The target was the copper-binding protein CusF from Alphaproteobacteria.

Target sequence: MKGMSGMAGMDKKAPAAKTGQGVGVITAIDAKANKLTIQHGPIPAVGWPAMTVAFKANPPTLLRGLRVGQRIGFDVKTQGMAAEVTAVRPQ

Starting minibinder: GRYIMTFTADGRTFEIIRRDYELRGDPNLTYADLIVRLYRRSLRILRENGLTGPPTFTFTEEPD

Predicted starting complex, target first:
Amino acid sequence: MKGMSGMAGMDKKAPAAKTGQGVGVITAIDAKANKLTIQHGPIPAVGWPAMTVAFKANPPTLLRGLRVGQRIGFDVKTQGMAAEVTAVRPQ
Amino acid sequence: GRYIMTFTADGRTFEIIRRDYELRGDPNLTYADLIVRLYRRSLRILRENGLTGPPTFTFTEEPD
């Protein structure tokens, strides 16, 4: 049985997740593919410049009520080769 | 899957494509690191082509 060590270190079982916050404008929504495309400003926490990225949404219900052209704040979470928008806020 | 960085400057458009099998040699590579790596390579390509206008960058992941 393996658990987290008593030192605040990451265990070797999974890569560390990175999270960041961005602000941007929605340029596309593909509900069938669960994709949200955002033209966003820099996100320093993950080392990204201003750019346009197509993200998966988690949960997919985050896409409800969003529209192309809408300016949003959002949270992104990356872990290994997974990247998802995990929260959306109107701006 | 495959990962595509598309970038445009001065009316010219370029792509850098990486496929999952090309990335398996680096098990510590993250999505965030891949974006930064491709961004830096795109800047080098723009410089090598003498393109100085403000660029745009788009990163997508597509299934194979």

All structures and outcomes here were computed, and none was measured in an experiment.

The first round changed the binder's Leu29 to Met, and the substitution was predicted to be tolerated, with no gain. Both side chains only grazed the target's Gly80 and Met81 from this loop position, so the starting design remained the incumbent.

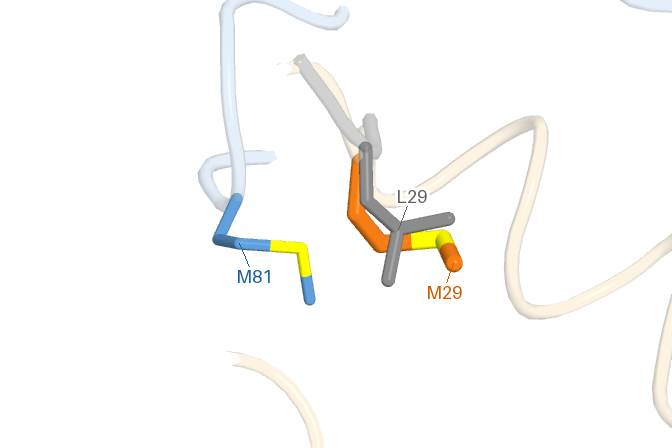
Binder Leu29 to Met, with the old side chain in gray, the new one in orange and the target's Met81 in blue. The close-ups each come from a single predicted structure, whose polar contacts are dashed; a bond that most other predictions lack is treated as absent in the text.

Leu29 to Ile, in the same binder loop, ranked level with the incumbent. Moving the side chain's branch closer to the backbone left the same faint contact with target Gly80 and Met81, and Leu stayed.

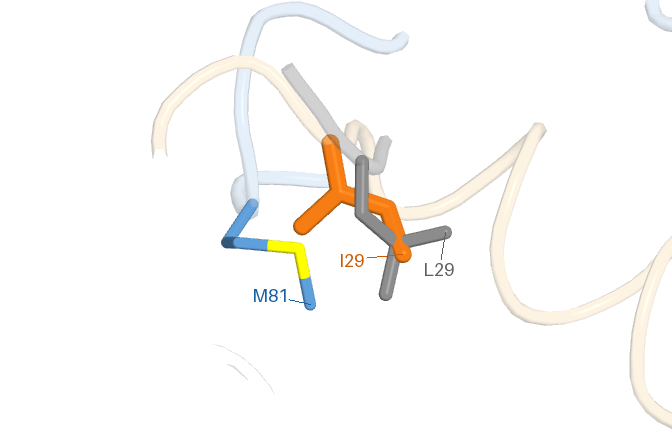
Binder Leu29 to Ile, beside target Met81.

In the binder's first strand, Met5 to Arg made the design less likely to bind, by the model. Met5 had rested against the target's Met51, whereas the Arg variant could not be placed reliably. A charged group probably made a poor partner for that nonpolar side chain, and Met was retained.

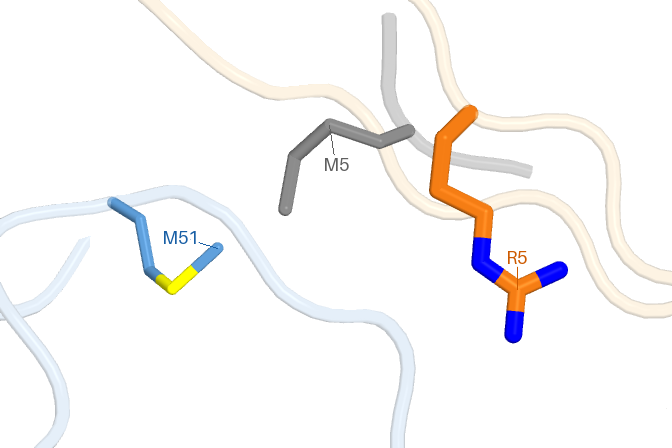
Binder Met5 to Arg near target Met51, with the variant overlaid on the earlier pose.

Thr58 to Asn, in the binder's third strand, made no real difference to the prediction and was not kept. Either small polar residue lay against the target's Thr52, suggesting that this contact did not depend on the shape of threonine.

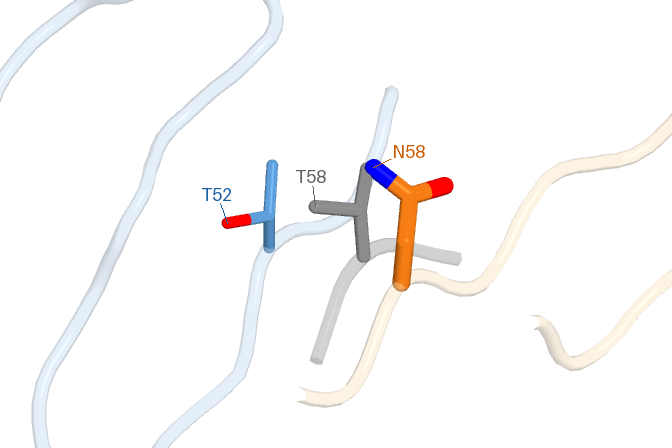
Binder Thr58 to Asn, next to target Thr52.

Next came Ile35 to Glu in the binder's second helix, a large predicted loss. Ile35 had nestled against the target's Trp48 and Met51, and with Glu the model found no convincing arrangement of the complex. Burying a carboxylate against these hydrophobic residues would likely strip it of water with little in return. The incumbent stood.

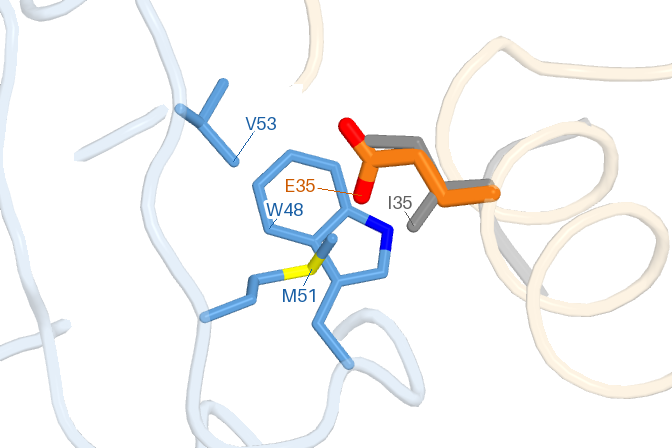
Binder Ile35 to Glu, superimposed on the earlier pose, with target Trp48, Met51 and Val53.

Further along that helix, the binder's Tyr39 to Trp came out ahead in the prediction. Both residues contacted the target's Pro49. Proline rings sit well on aromatic faces, and the broader indole may have covered this one more fully. The Trp39 design became the incumbent.

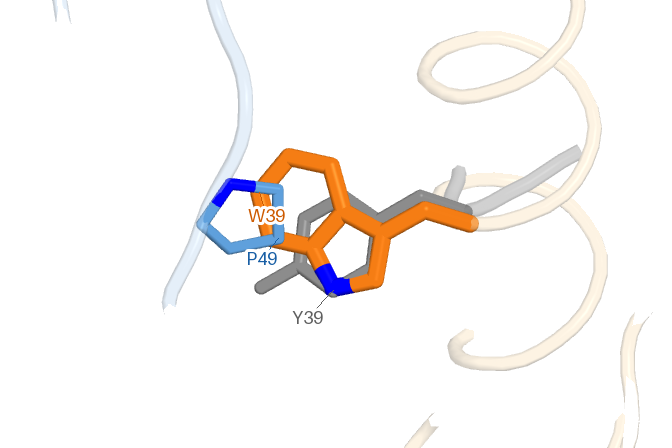
Binder Tyr39 to Trp, alongside target Pro49.

The binder's Leu29 to Met was then tried with Trp39 present, and it ranked about the same as the new incumbent. The loop residue still only brushed target Gly80 and Met81, and the substitution was set aside.

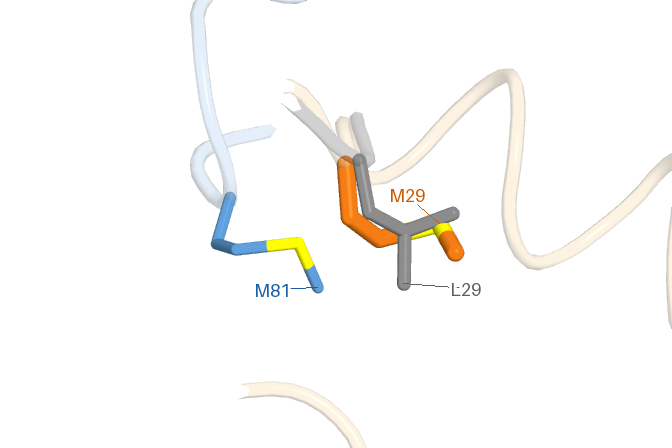
Binder Leu29 to Met, shown with target Met81.

Shortening the binder's Leu29 to Ala was predicted to be neutral. Even a methyl group preserved the marginal contact with target Gly80 and Met81, so the rest of the leucine apparently added little to the interface. The incumbent was unchanged.

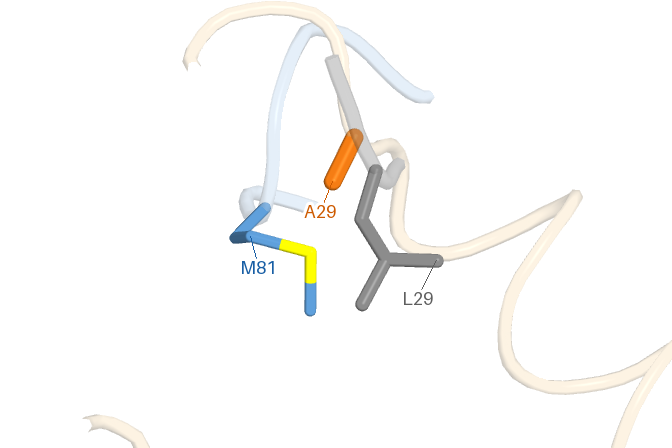
Binder Leu29 to Ala, near target Met81.

Tyr3 to Leu, in the binder's first strand, ranked lower and was dropped. Leu still leaned on the target's Met81, but other contacts shifted. Binder Met5 lost target Met51, binder Thr30 lost target Gly80, and binder Tyr31 lost target Trp48 while picking up Ala82. The ring at position 3 may have helped to seat the surrounding interface.

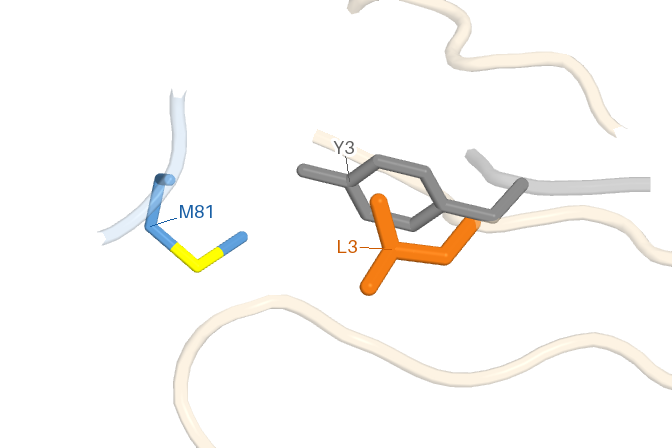
Binder Tyr3 to Leu, with target Met81.

Changing the binder's Tyr3 to Phe brought neither a predicted gain nor a loss. Phe maintained the contact with target Met81. Set beside the Leu result, this suggested that the aromatic ring mattered and its hydroxyl was dispensable. The incumbent kept Tyr.

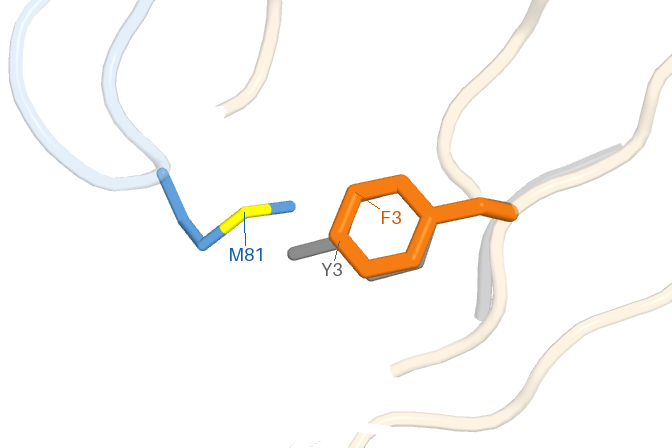
Binder Tyr3 to Phe, beside target Met81.

In the binder's second helix, Ala32 to Ser was predicted to be tolerated. Ala had sat against the target's Trp48 and hydrogen-bonded to it through its own backbone. Ser also touched and bonded to Trp48, and added a hydrogen bond to the backbone of target Val46, while binder Val36 lost contact with target Gly47. These changes may have cancelled out, and Ala stayed.

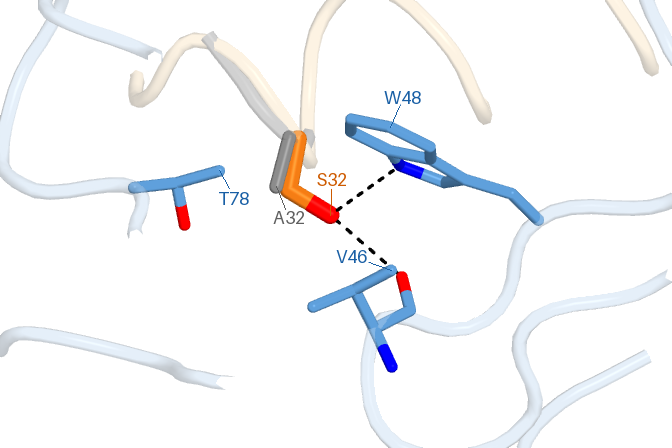
Binder Ala32 to Ser with target Val46, Trp48 and Thr78, the old binder overlaid on the new pose.

Tyr31 to Leu, in the same binder helix, made the design far more likely to bind, by the model. Tyr had contacted the target's Trp48, Met81 and Ala83 and hydrogen-bonded to the backbone of its Ala54. Leu gave up Trp48 and that bond, settled against target Met81, Ala82 and Ala83, and kept the backbone-to-backbone hydrogen bond with target Gly80. The contacts alone did not explain so large a gain, though the smaller side chain may have fitted more easily and avoided burying a hydroxyl. Leu31 joined Trp39 in the incumbent.

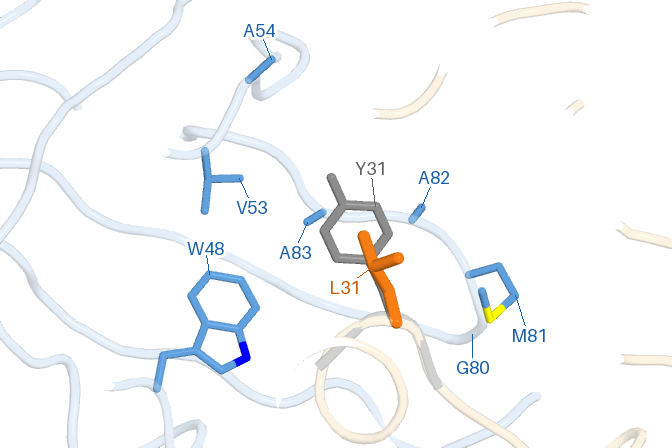
Binder Tyr31 to Leu, among target Trp48, Val53, Ala54, Gly80, Met81, Ala82 and Ala83.

Back on the binder's third strand, Thr58 to Arg came out even in the prediction and was not adopted. Arg lay against target Thr52 as Thr had, perhaps with its charged tip free to reach water.

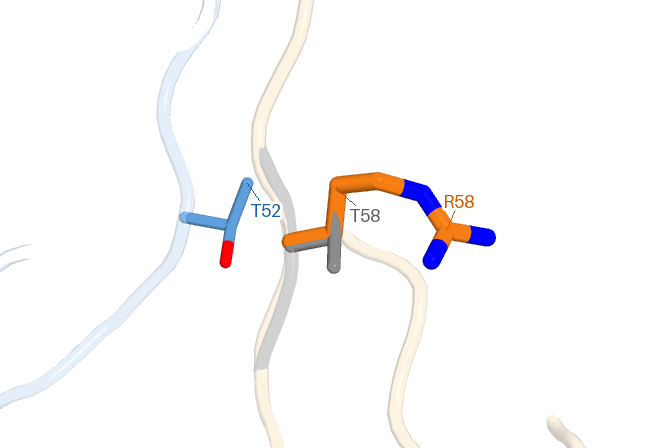
Binder Thr58 to Arg, alongside target Thr52.

With the binder's Thr58 to Leu, the ranking again held steady. The contact with target Thr52 had now survived polar, charged and hydrophobic replacements, so side-chain identity seemed to matter little here. Thr remained.

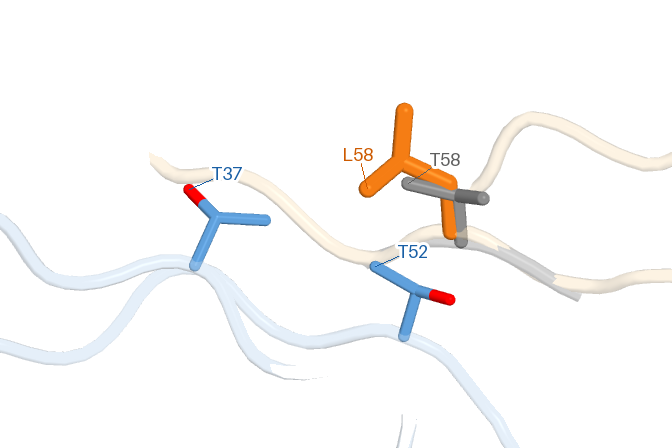
Binder Thr58 to Leu, with target Thr37 and Thr52.

Asp33 to Leu, in the binder's second helix, had no appreciable predicted effect. Asp had only skimmed the target's Lys18, and Leu made no consistent contact with the target. Any attraction between the two charges was probably minor, and the incumbent carried on with Asp.

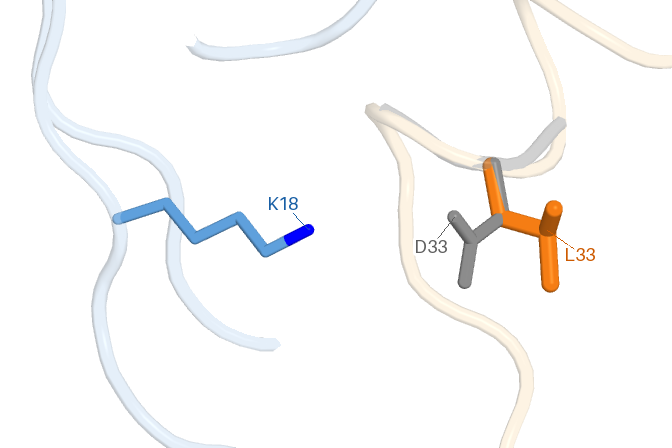
Binder Asp33 to Leu, shown with target Lys18.

The binder's Tyr3 to Ile was predicted to be damaging. Ile scarcely reached the target's Met81, and binder Leu31 lost its contact with target Ala82. As with Leu at this strand position, a branched aliphatic side chain seemed unable to stand in for a ring, so Tyr was kept.

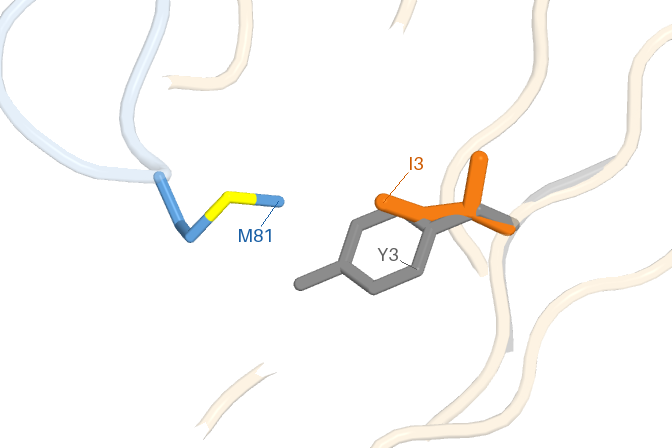
Binder Tyr3 to Ile, near target Met81.

Changing the binder's Ile35 to Asn put the design far behind in the prediction, and it was discarded. Where Ile had packed against target Trp48 and Met51, the variant yielded no dependable placement. Since Asn is uncharged, the problem it shared with Glu was probably polarity at a hydrophobic site.

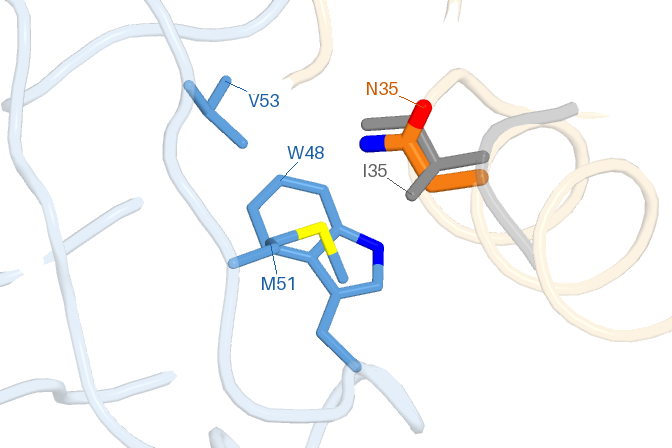
Binder Ile35 to Asn, overlaid on the earlier pose, with target Trp48, Met51 and Val53.

Ile35 to Leu, at the same binder helix position, ranked lower, though less severely than the polar substitutions. Leu still met the target's Trp48 and Met51, but binder Met5, Leu31 and Ala32 lost touch with target Met51, Ala82 and Thr78, respectively. Its different branching may have nudged the binder out of its closest fit, and Ile stayed.

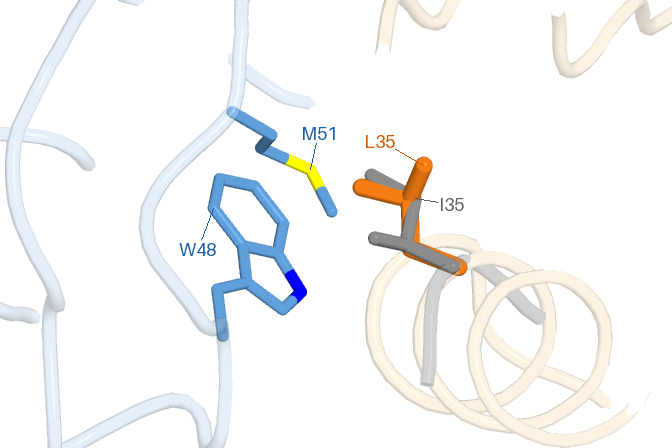
Binder Ile35 to Leu, beside target Trp48 and Met51.

The best design overall carried Tyr39 to Trp and Tyr31 to Leu. It ranked far higher than the starting design, and its interface was predicted with confidence.

Final minibinder: GRYIMTFTADGRTFEIIRRDYELRGDPNLTLADLIVRLWRRSLRILRENGLTGPPTFTFTEEPD

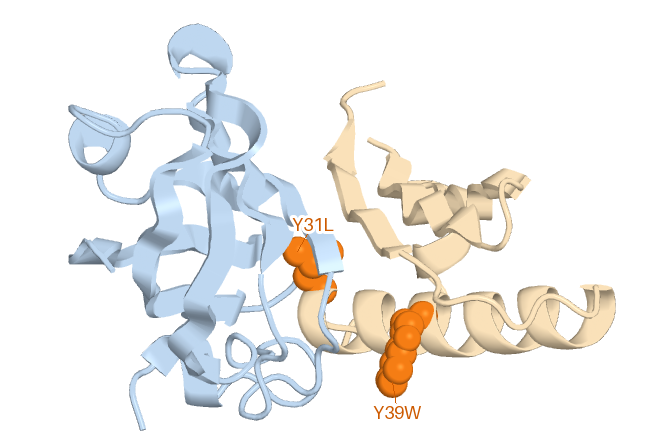
The whole final complex, with the target in pale blue, the binder in pale orange and the side chains that differ from the start as orange spheres.

Against CusF, the predictions favored a closely fitted hydrophobic face next to a paired strand. On the binder's helix, that meant Ile35 against the target's Trp48 and Met51, a compact Leu31 against its Met81, Ala82 and Ala83, and a broad aromatic Trp39 on its Pro49. Either Ala or Ser served at binder position 32, beside target Trp48. On the binder's first strand, the model preferred Tyr or Phe at position 3 for target Met81, and Met over Arg at position 5 for target Met51.

The strand pairing came from backbone hydrogen bonds, joining binder Phe57 to target Thr52 and binder Phe59 to target Thr52 and Ala54. Neither Phe was substituted, so their side-chain requirements went untested. Binder positions 29, 33 and 58 accepted everything tried without a predicted gain. The changes to avoid in the binder, by the model, were an aliphatic residue at position 3, Arg at position 5, Leu at position 35 and, above all, a polar or charged residue in place of Ile35.